A phenylalanine with an arginine as its immediate neighbor marked the site on the target, the HTH-type transcriptional activator HxlR. The site combined hydrophobic side chains with several lysines and arginines, and the design placed against it was a 69-residue minibinder. All structures and binding effects described here were predicted by computation, not measured.

Target sequence: MSTEWTVFSAKCPSRASLARIANKWTAMIVVLLHEQPMRFGELHGRVEGITKKVLVDTLRALERDGMLQRETGDDGHARYGLTPLGRTLHEPLQALRLWAELHVDDVRESQERYDDAVDERVLGGA

Starting binder sequence: SIEDMTEGEKVDLAFEIIEEIAEERGEPDEADDALGLLVDGEYTAADIIRLYEEHKDELIAIIEAALAQ

Modelled complex:
């Protein structure tokens, strides 16, 4: 493909894809589904803090984007599984997950410095 | 009433309704299969609640069809 498709162009459809997958729940669900197809209850139990509504909305959006689909498992139960397109998301999202886990302390330290500086301006100016 | 419920509360109630019907049909582990009705977008949580209140036999048939897939 030529360079006419770039996230830095307002017209590029890649912006919508990037925005949709920037959701933290999307990353968690894709990482889990890369392991194996899963039932709704399994996904809900594996992702601490996700509500049923958020999970429904997230699965619907991913299905609409062609990233996952419902499948009938060997036991006859419906499961959500990654499509071939959805599997291409695993590597980039896994990299983002690992970055986040590796840098927890760095980010928290930066946040604390920022918050202390804000508090000092508010409290010190009083 | 349904007008006073948040969207999350509606989804929780719709899940409870689907689980109840699956259990009544002797298939309590099948409720997840029927939850596709909400994910696929054909029925909202409010639709499920209204069908349960007003057209329960139709809702049961819809859920049974979803379980047969």
């Amino acid at each position: 493909m030529s360079t006419e498709w770039t996230v830095f162009s307002a017209k590029c459809p890649s912006r919508a894809s990037l925005a949709r997958i920037a959701n933290k729940w999307t990353a968690m669900i894709v990482v889990l589904l890369h392991e194996q197809p899963m039932r709704f209850g399994e996904l809900h139990g594996r992702v601490e803090g996700i509500t049923k509504k958020v999970l429904v909305d997230t699965l619907r959006a991913l299905e609409r984007d062609g990233m996952l689909q419902r499948e009938t498992g060997d036991d006859g139960h419906a499961r959500y599984g990654l499509t071939p397109l959805g599997r291409t998301l695993h590597e980039p999202l896994q990299a983002l997950r690992l970055w986040a886990e590796l840098h927890v302390d760095d980010v928290r330290e930066s946040q604390e410095r920022y918050d202390d500086a804000v508090d000092e301006r508010v409290l010190g100016g009083a | 009433s349904i007008e006073d419920m948040t969207e999350g509360e509606k989804v929780d109630l719709a899940f409870e309704i689907i689980e109840e019907i699956a259990e009544e049909r002797g298939e309590p582990d099948e409720a997840d299969d029927a939850l596709g009705l909400l994910v696929d977008g054909e029925y909202t949580a409010a639709d499920i609640i209204r069908l349960y209140e007003e057209h329960k036999d139709e809702l049961i048939a819809i859920i049974e069809a979803a379980l047969a897939q």

Binder helix 1 met target F40, K52, K53 and V56, while helix 2 reached from target R39 and F40 across to R60, R70, H77 and Y80. Each variant was made from, and compared with, the parent sequence, meaning the best design up to that point. All substitutions were in the binder.

## Variant 1: F15R

Binder F15, in helix 1, rested against target F40, K52 and V56. Placed in the parent sequence, F15R shifted predicted binding unfavorably. No reliable pose emerged, but a positive charge was probably a poor match for two hydrophobic residues and a lysine.

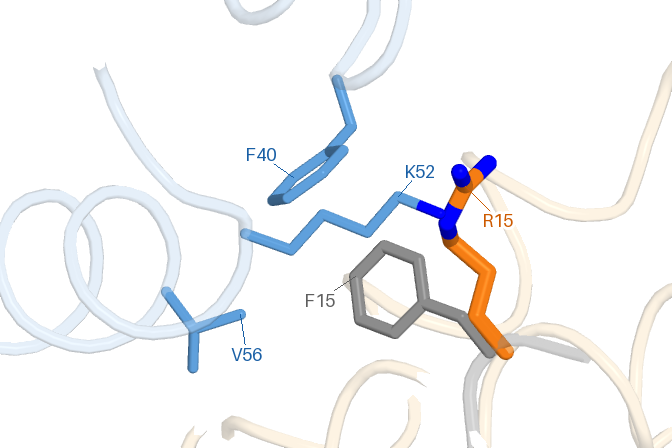
F15R laid onto the parent pose, with the old side chain in gray, the new one in orange and target F40, K52 and V56 in blue. Here and below, any dashes link polar atoms that lie close in one sampled model; the text counts only contacts that most of the models share.

## Variant 2: F15E

F15E put a negative charge in place of the same ring, beside target F40, K52 and V56. The prediction: a worse binder. Its placement was uncertain. Glutamate could in principle have paired with the lysine, so the failure of both charges suggested a need for nonpolar packing here.

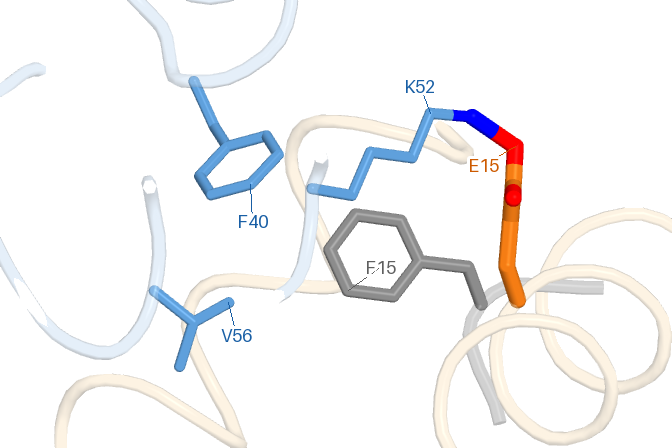
F15E with target F40, K52 and V56.

## Variant 3: L35F

Binder L35, in helix 2, lay against target F40. Computed binding placed L35F above the parent sequence, and it was carried forward. The new ring still met target F40, which also gained packing from binder V39 and a hydrogen bond to its backbone from binder D32. Binder E30 lost its hydrogen bond to target H77. A broad aromatic face probably fitted the target's ring better than leucine had.

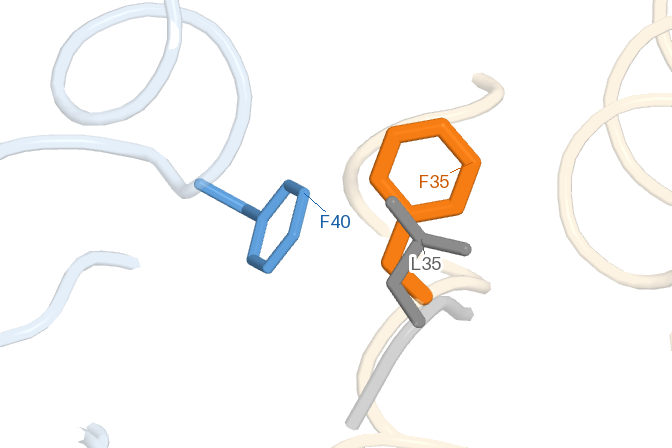
L35F with target F40.

## Variant 4: F15L

F15L put a smaller hydrophobic side chain where the ring had touched target F40, K52 and V56. It moved modelled binding in the unfavorable direction. Leucine reached only K52, and binder E7, V11 and D32 lost packing against target K53, K52 and R39, respectively. Hydrophobicity was apparently not enough without the reach to target F40.

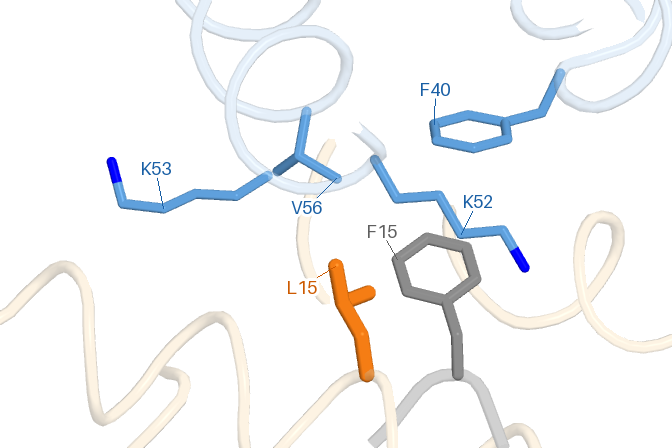
F15L with target F40, K52, K53 and V56.

## Variant 5: L38I and E42L

Binder L38, in helix 2, hydrogen-bonded through its backbone to target R60, while binder loop residue E42 had no lasting contact. L38I with E42L gave a far worse predicted binder, which could not be positioned reliably. Isoleucine, branched close to the backbone, may have disturbed the helix, but the effects of the two substitutions could not be separated.

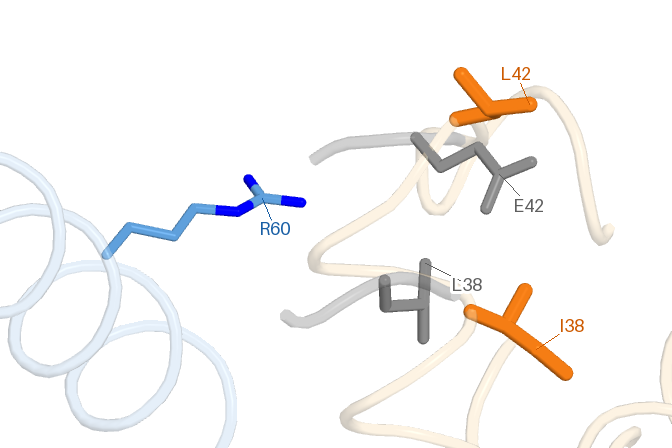
The L38I and E42L variant with target R60.

## Variant 6: V11W

Binder V11, in helix 1, sat against target K52 and K53. The calculation put V11W far below the parent sequence. It yielded no dependable complex, possibly because tryptophan was too bulky for the space beside the two lysines.

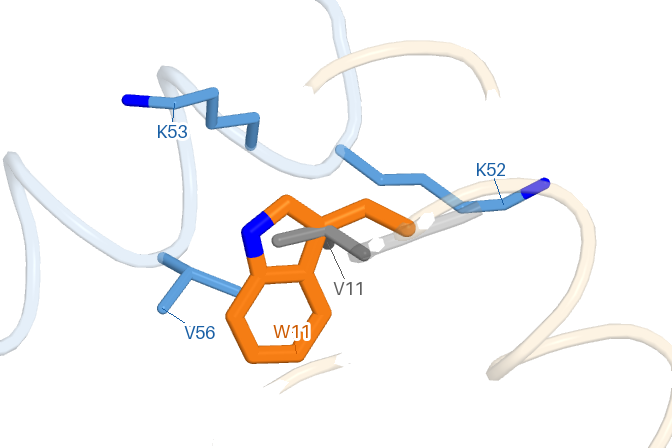
V11W with target K52, K53 and V56.

## Variant 7: E19A and D33G

Binder E19, in helix 1, formed a salt bridge with target K52. Binder D33, in helix 2, formed one with target R39 and hydrogen-bonded to H77 and the A78 backbone. Together, E19A and D33G sharply weakened predicted binding, leaving the pose unresolved. Both removed an acid that had paired with a basic residue, and glycine may also have loosened the helix. Neither could be blamed alone.

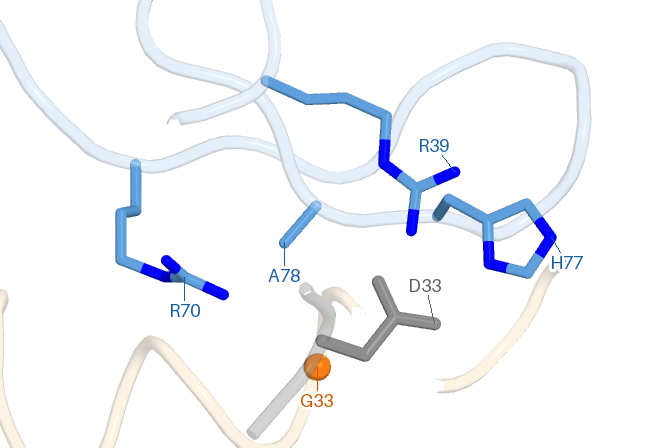
D33G laid onto the parent pose, with target R39, R70, H77 and A78.

## Variant 8: G8E and D40T

Binder G8, in helix 1, only grazed target K53. Binder D40, in helix 2, formed a salt bridge with target R70 but lay near the like charge of target E63. G8E with D40T made a better predicted binder, and both were carried forward.

Binder E8 hydrogen-bonded to target T51 and lay along T51 and K53, while binder T40 just brushed target R60. The gain could have come from the added contacts, from relief of charge repulsion, or from both.

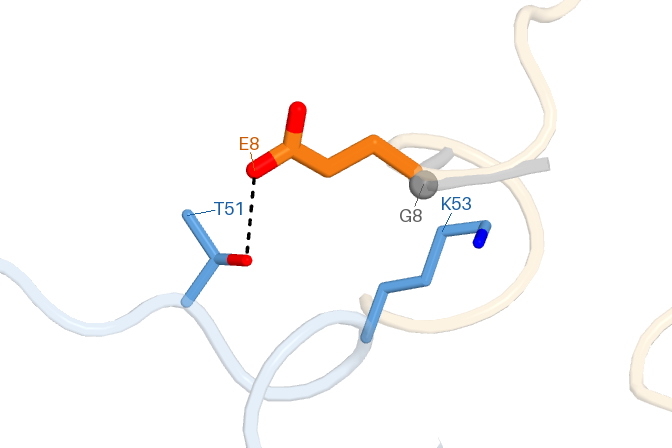
G8E with target T51 and K53.

## Variant 9: F15M

F15M exchanged the ring touching target F40, K52 and V56 for an unbranched nonpolar chain. Modelled binding ranked it above the parent sequence, and it was kept. Methionine held on to F40 and K52, though not V56, and binder D29 gained a salt bridge with target R39 and a hydrogen bond to H77. Length and flexibility probably let methionine reach target F40, which leucine had missed, without bringing in a charge.

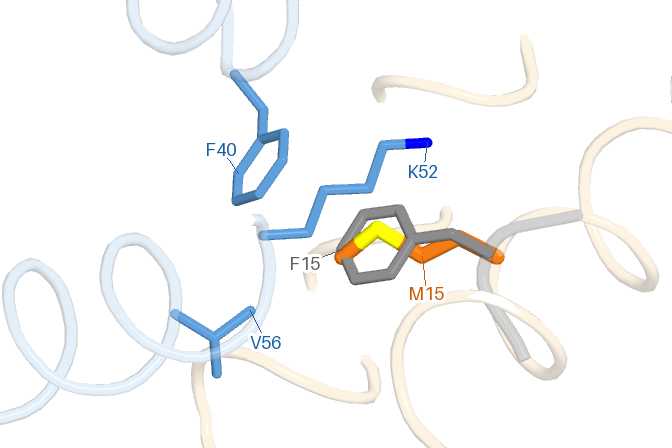
F15M with target F40, K52 and V56.

## Variant 10: D12E

Binder D12, in helix 1, made only glancing contact with target K52. D12E left predicted binding about where it was, and the parent sequence stayed. The longer acid lay against K52 and formed a salt bridge with it. The cost of ordering two flexible, hydrated side chains may have offset that pairing.

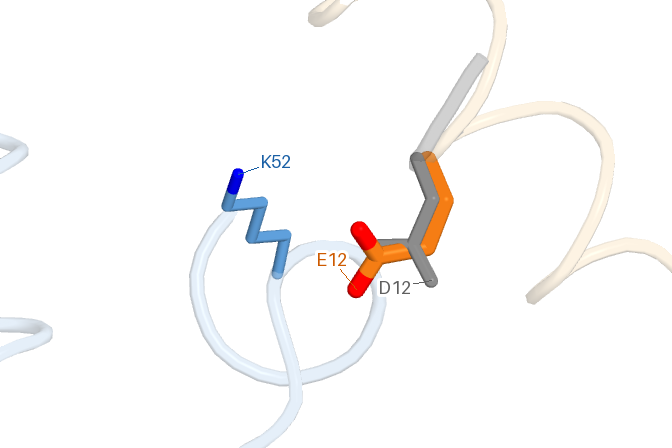
D12E with target K52.

## Variant 11: V39A

Binder V39, in helix 2, nestled among target F40, V56, L59 and Y80, with its backbone hydrogen-bonded to target R60. The prediction for V39A: a far worse binder. No trustworthy pose remained. Removing two methyl groups probably left this hydrophobic patch underfilled.

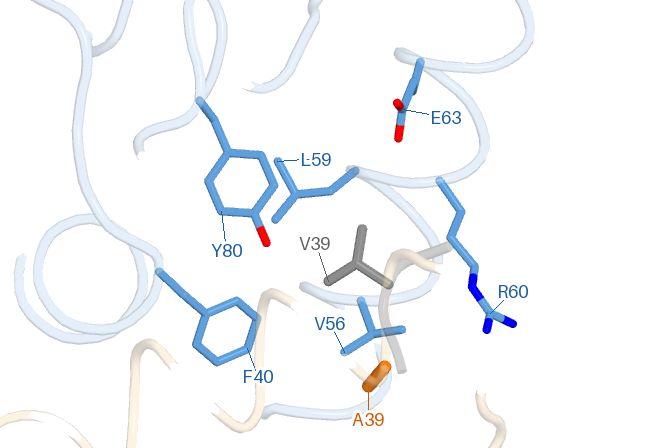
V39A with target F40, V56, L59, R60, E63 and Y80.

## Variant 12: D12Y and F35I

Binder D12 skimmed target K52, and binder F35 leaned on target F40. In computed binding, D12Y with F35I fell far below the parent sequence. Tyrosine found no consistent partner, while isoleucine still touched F40. Binder E19 gained a salt bridge with target K52, but binder D32 lost its packing against target R39 and its bond to the F40 backbone. That bond had arrived with L35F, which pointed to the missing ring, although D12Y could also have contributed.

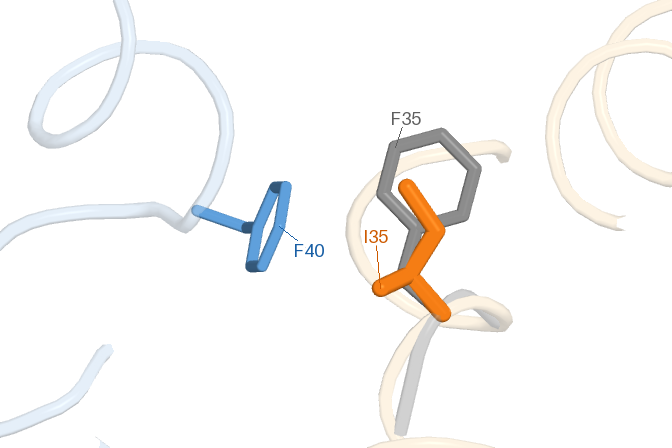
F35I with target F40.

## Variant 13: V11Q

V11Q put a longer, polar side chain in place of the valine against target K52 and K53. It shifted predicted binding strongly for the worse. Glutamine kept only K53, and the binder moved. Binder E8 came off target K53, binder M15 came off target F40, and binder D29 lost its backbone bond to target R39. New contacts from binder E30 and D33 did not compensate. A compact nonpolar residue seemed necessary to seat helix 1.

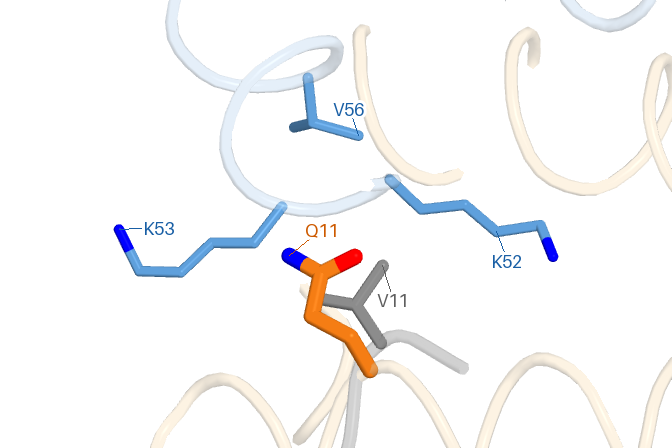
V11Q with target K52, K53 and V56.

## Variant 14: M15Y and V39Q

Binder M15 touched target F40 and K52, and binder V39 touched target F40, V56, L59 and Y80. M15Y with V39Q produced a far worse modelled binder, with no settled placement. A polar amide on the hydrophobic patch was a plausible cause, as was the rigid bulk of tyrosine, but neither was tested alone.

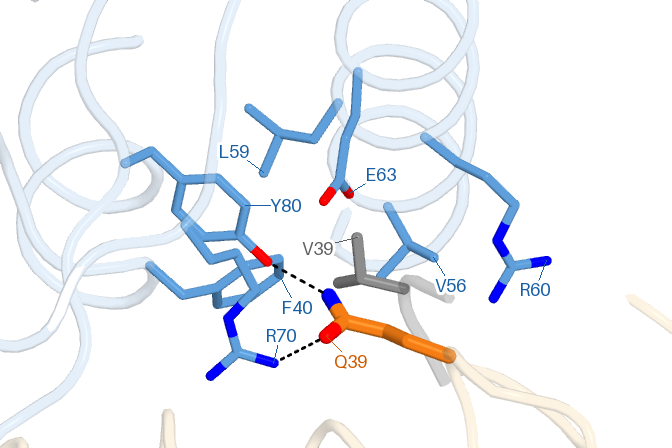
V39Q with target F40, V56, L59, R60, E63, R70 and Y80.

## Variant 15: D33W and L38V

Binder D33 paired with target R39, hydrogen-bonded to H77 and A78, and reached R70 through its own backbone. The backbone of binder L38 bonded to target R60. Prediction placed D33W with L38V far below the parent sequence, without a credible pose. Tryptophan could not supply the aspartate's charge, and valine suits helices less than leucine does, so either may have been responsible.

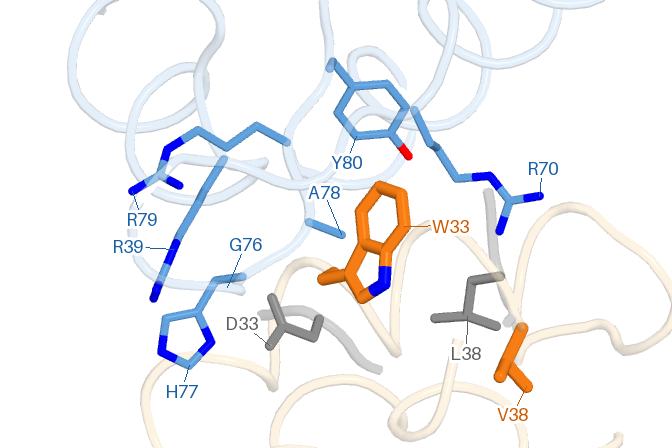
D33W and L38V with target R39, R70, G76, H77, A78, R79 and Y80.

## Variant 16: D29G

Binder D29, in helix 2, held target R39 by a salt bridge and a backbone hydrogen bond, and also bonded to target H77. D29G caused a large unfavorable shift in computed binding. Glycine made no stable contact, and the binder repositioned. Binder M15 left target F40, and binder D32 lost its bonds to target R39 and F40, while binder F35, G36 and L37 picked up target V56, Y80 and R70, respectively. The aspartate had probably anchored this end of the helix, though glycine's flexibility may also have mattered.

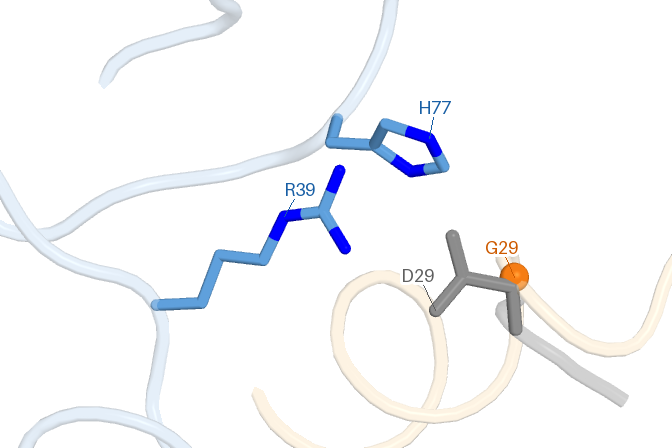
D29G with target R39 and H77.

## Variant 17: V11W

V11W was tried again, now alongside binder E8, M15 and T40, with the valine still against target K52 and K53. The predicted result: a far worse binder. The pose was again undetermined, suggesting that the intervening substitutions had made no room for tryptophan.

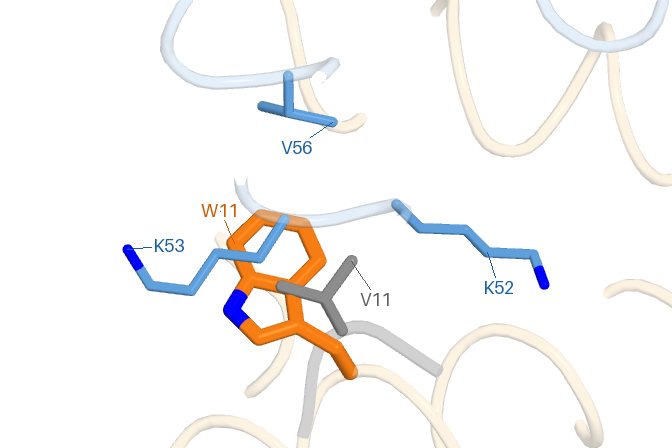
V11W with target K52, K53 and V56.

## Variant 18: V11E and F35R

V11E and F35R put charges in place of the valine against target K52 and K53 and the ring against target F40. Modelled binding ranked the pair far below the parent sequence, and no convincing complex formed. Any attraction between glutamate and the lysines apparently could not make up for replacing two hydrophobic contacts, although each substitution's share was unknown.

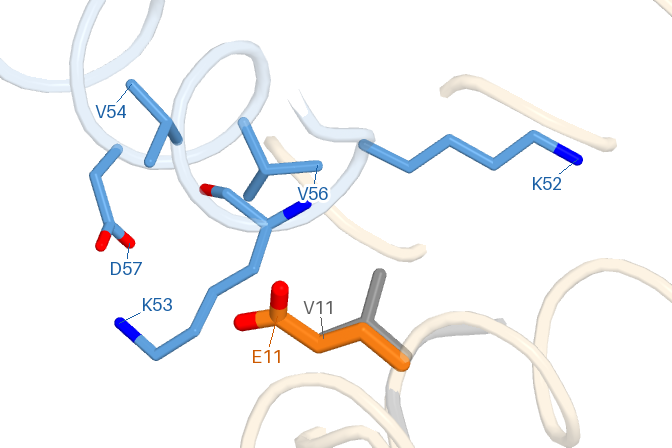
V11E laid onto the parent pose, with target K52, K53, V54, V56 and D57.

## The final design and what the target favored

The best design was variant 9, which carried G8E, F15M, L35F and D40T. Its predicted binding was far better than that of the start, and its interface was modelled with confidence.

Final binder sequence: SIEDMTEEEKVDLAMEIIEEIAEERGEPDEADDAFGLLVTGEYTAADIIRLYEEHKDELIAIIEAALAQ

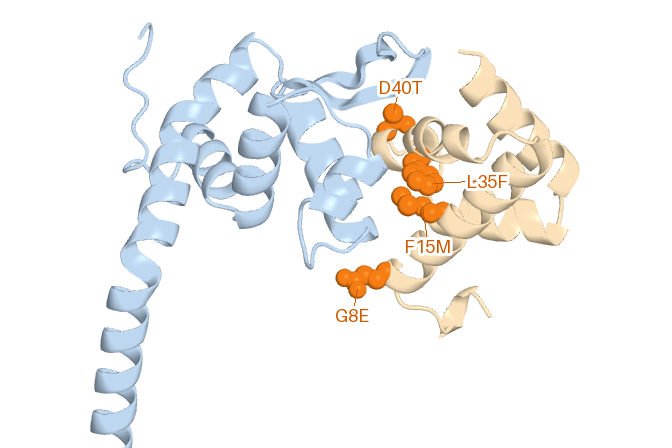
The whole final complex, with the target in pale blue, the binder in pale orange and the side chains that differ from the start as orange spheres.

The predictions favored a hydrophobic cluster around target F40, built from a flexible methionine at binder position 15, an aromatic ring at 35 and a valine at 39 that also reached target V56, L59 and Y80. They also favored a compact valine at binder position 11, against target K52 and K53.

Beside this cluster, the acids at binder positions 29, 32 and 33 surrounded target R39 and hydrogen-bonded to H77 or the target backbone. Of these, only D29 was tested alone. Glutamate at binder position 8 and a neutral threonine at 40 were favored as a pair, whereas an extra salt bridge from position 12 brought no clear benefit.

The predictions argued against charge or leucine at binder position 15, bulky or polar residues at 11, a smaller side chain at 39 and glycine at 29. Replacing binder D33, putting isoleucine or valine at 38 and making 39 polar also looked risky, although that evidence came only from paired substitutions.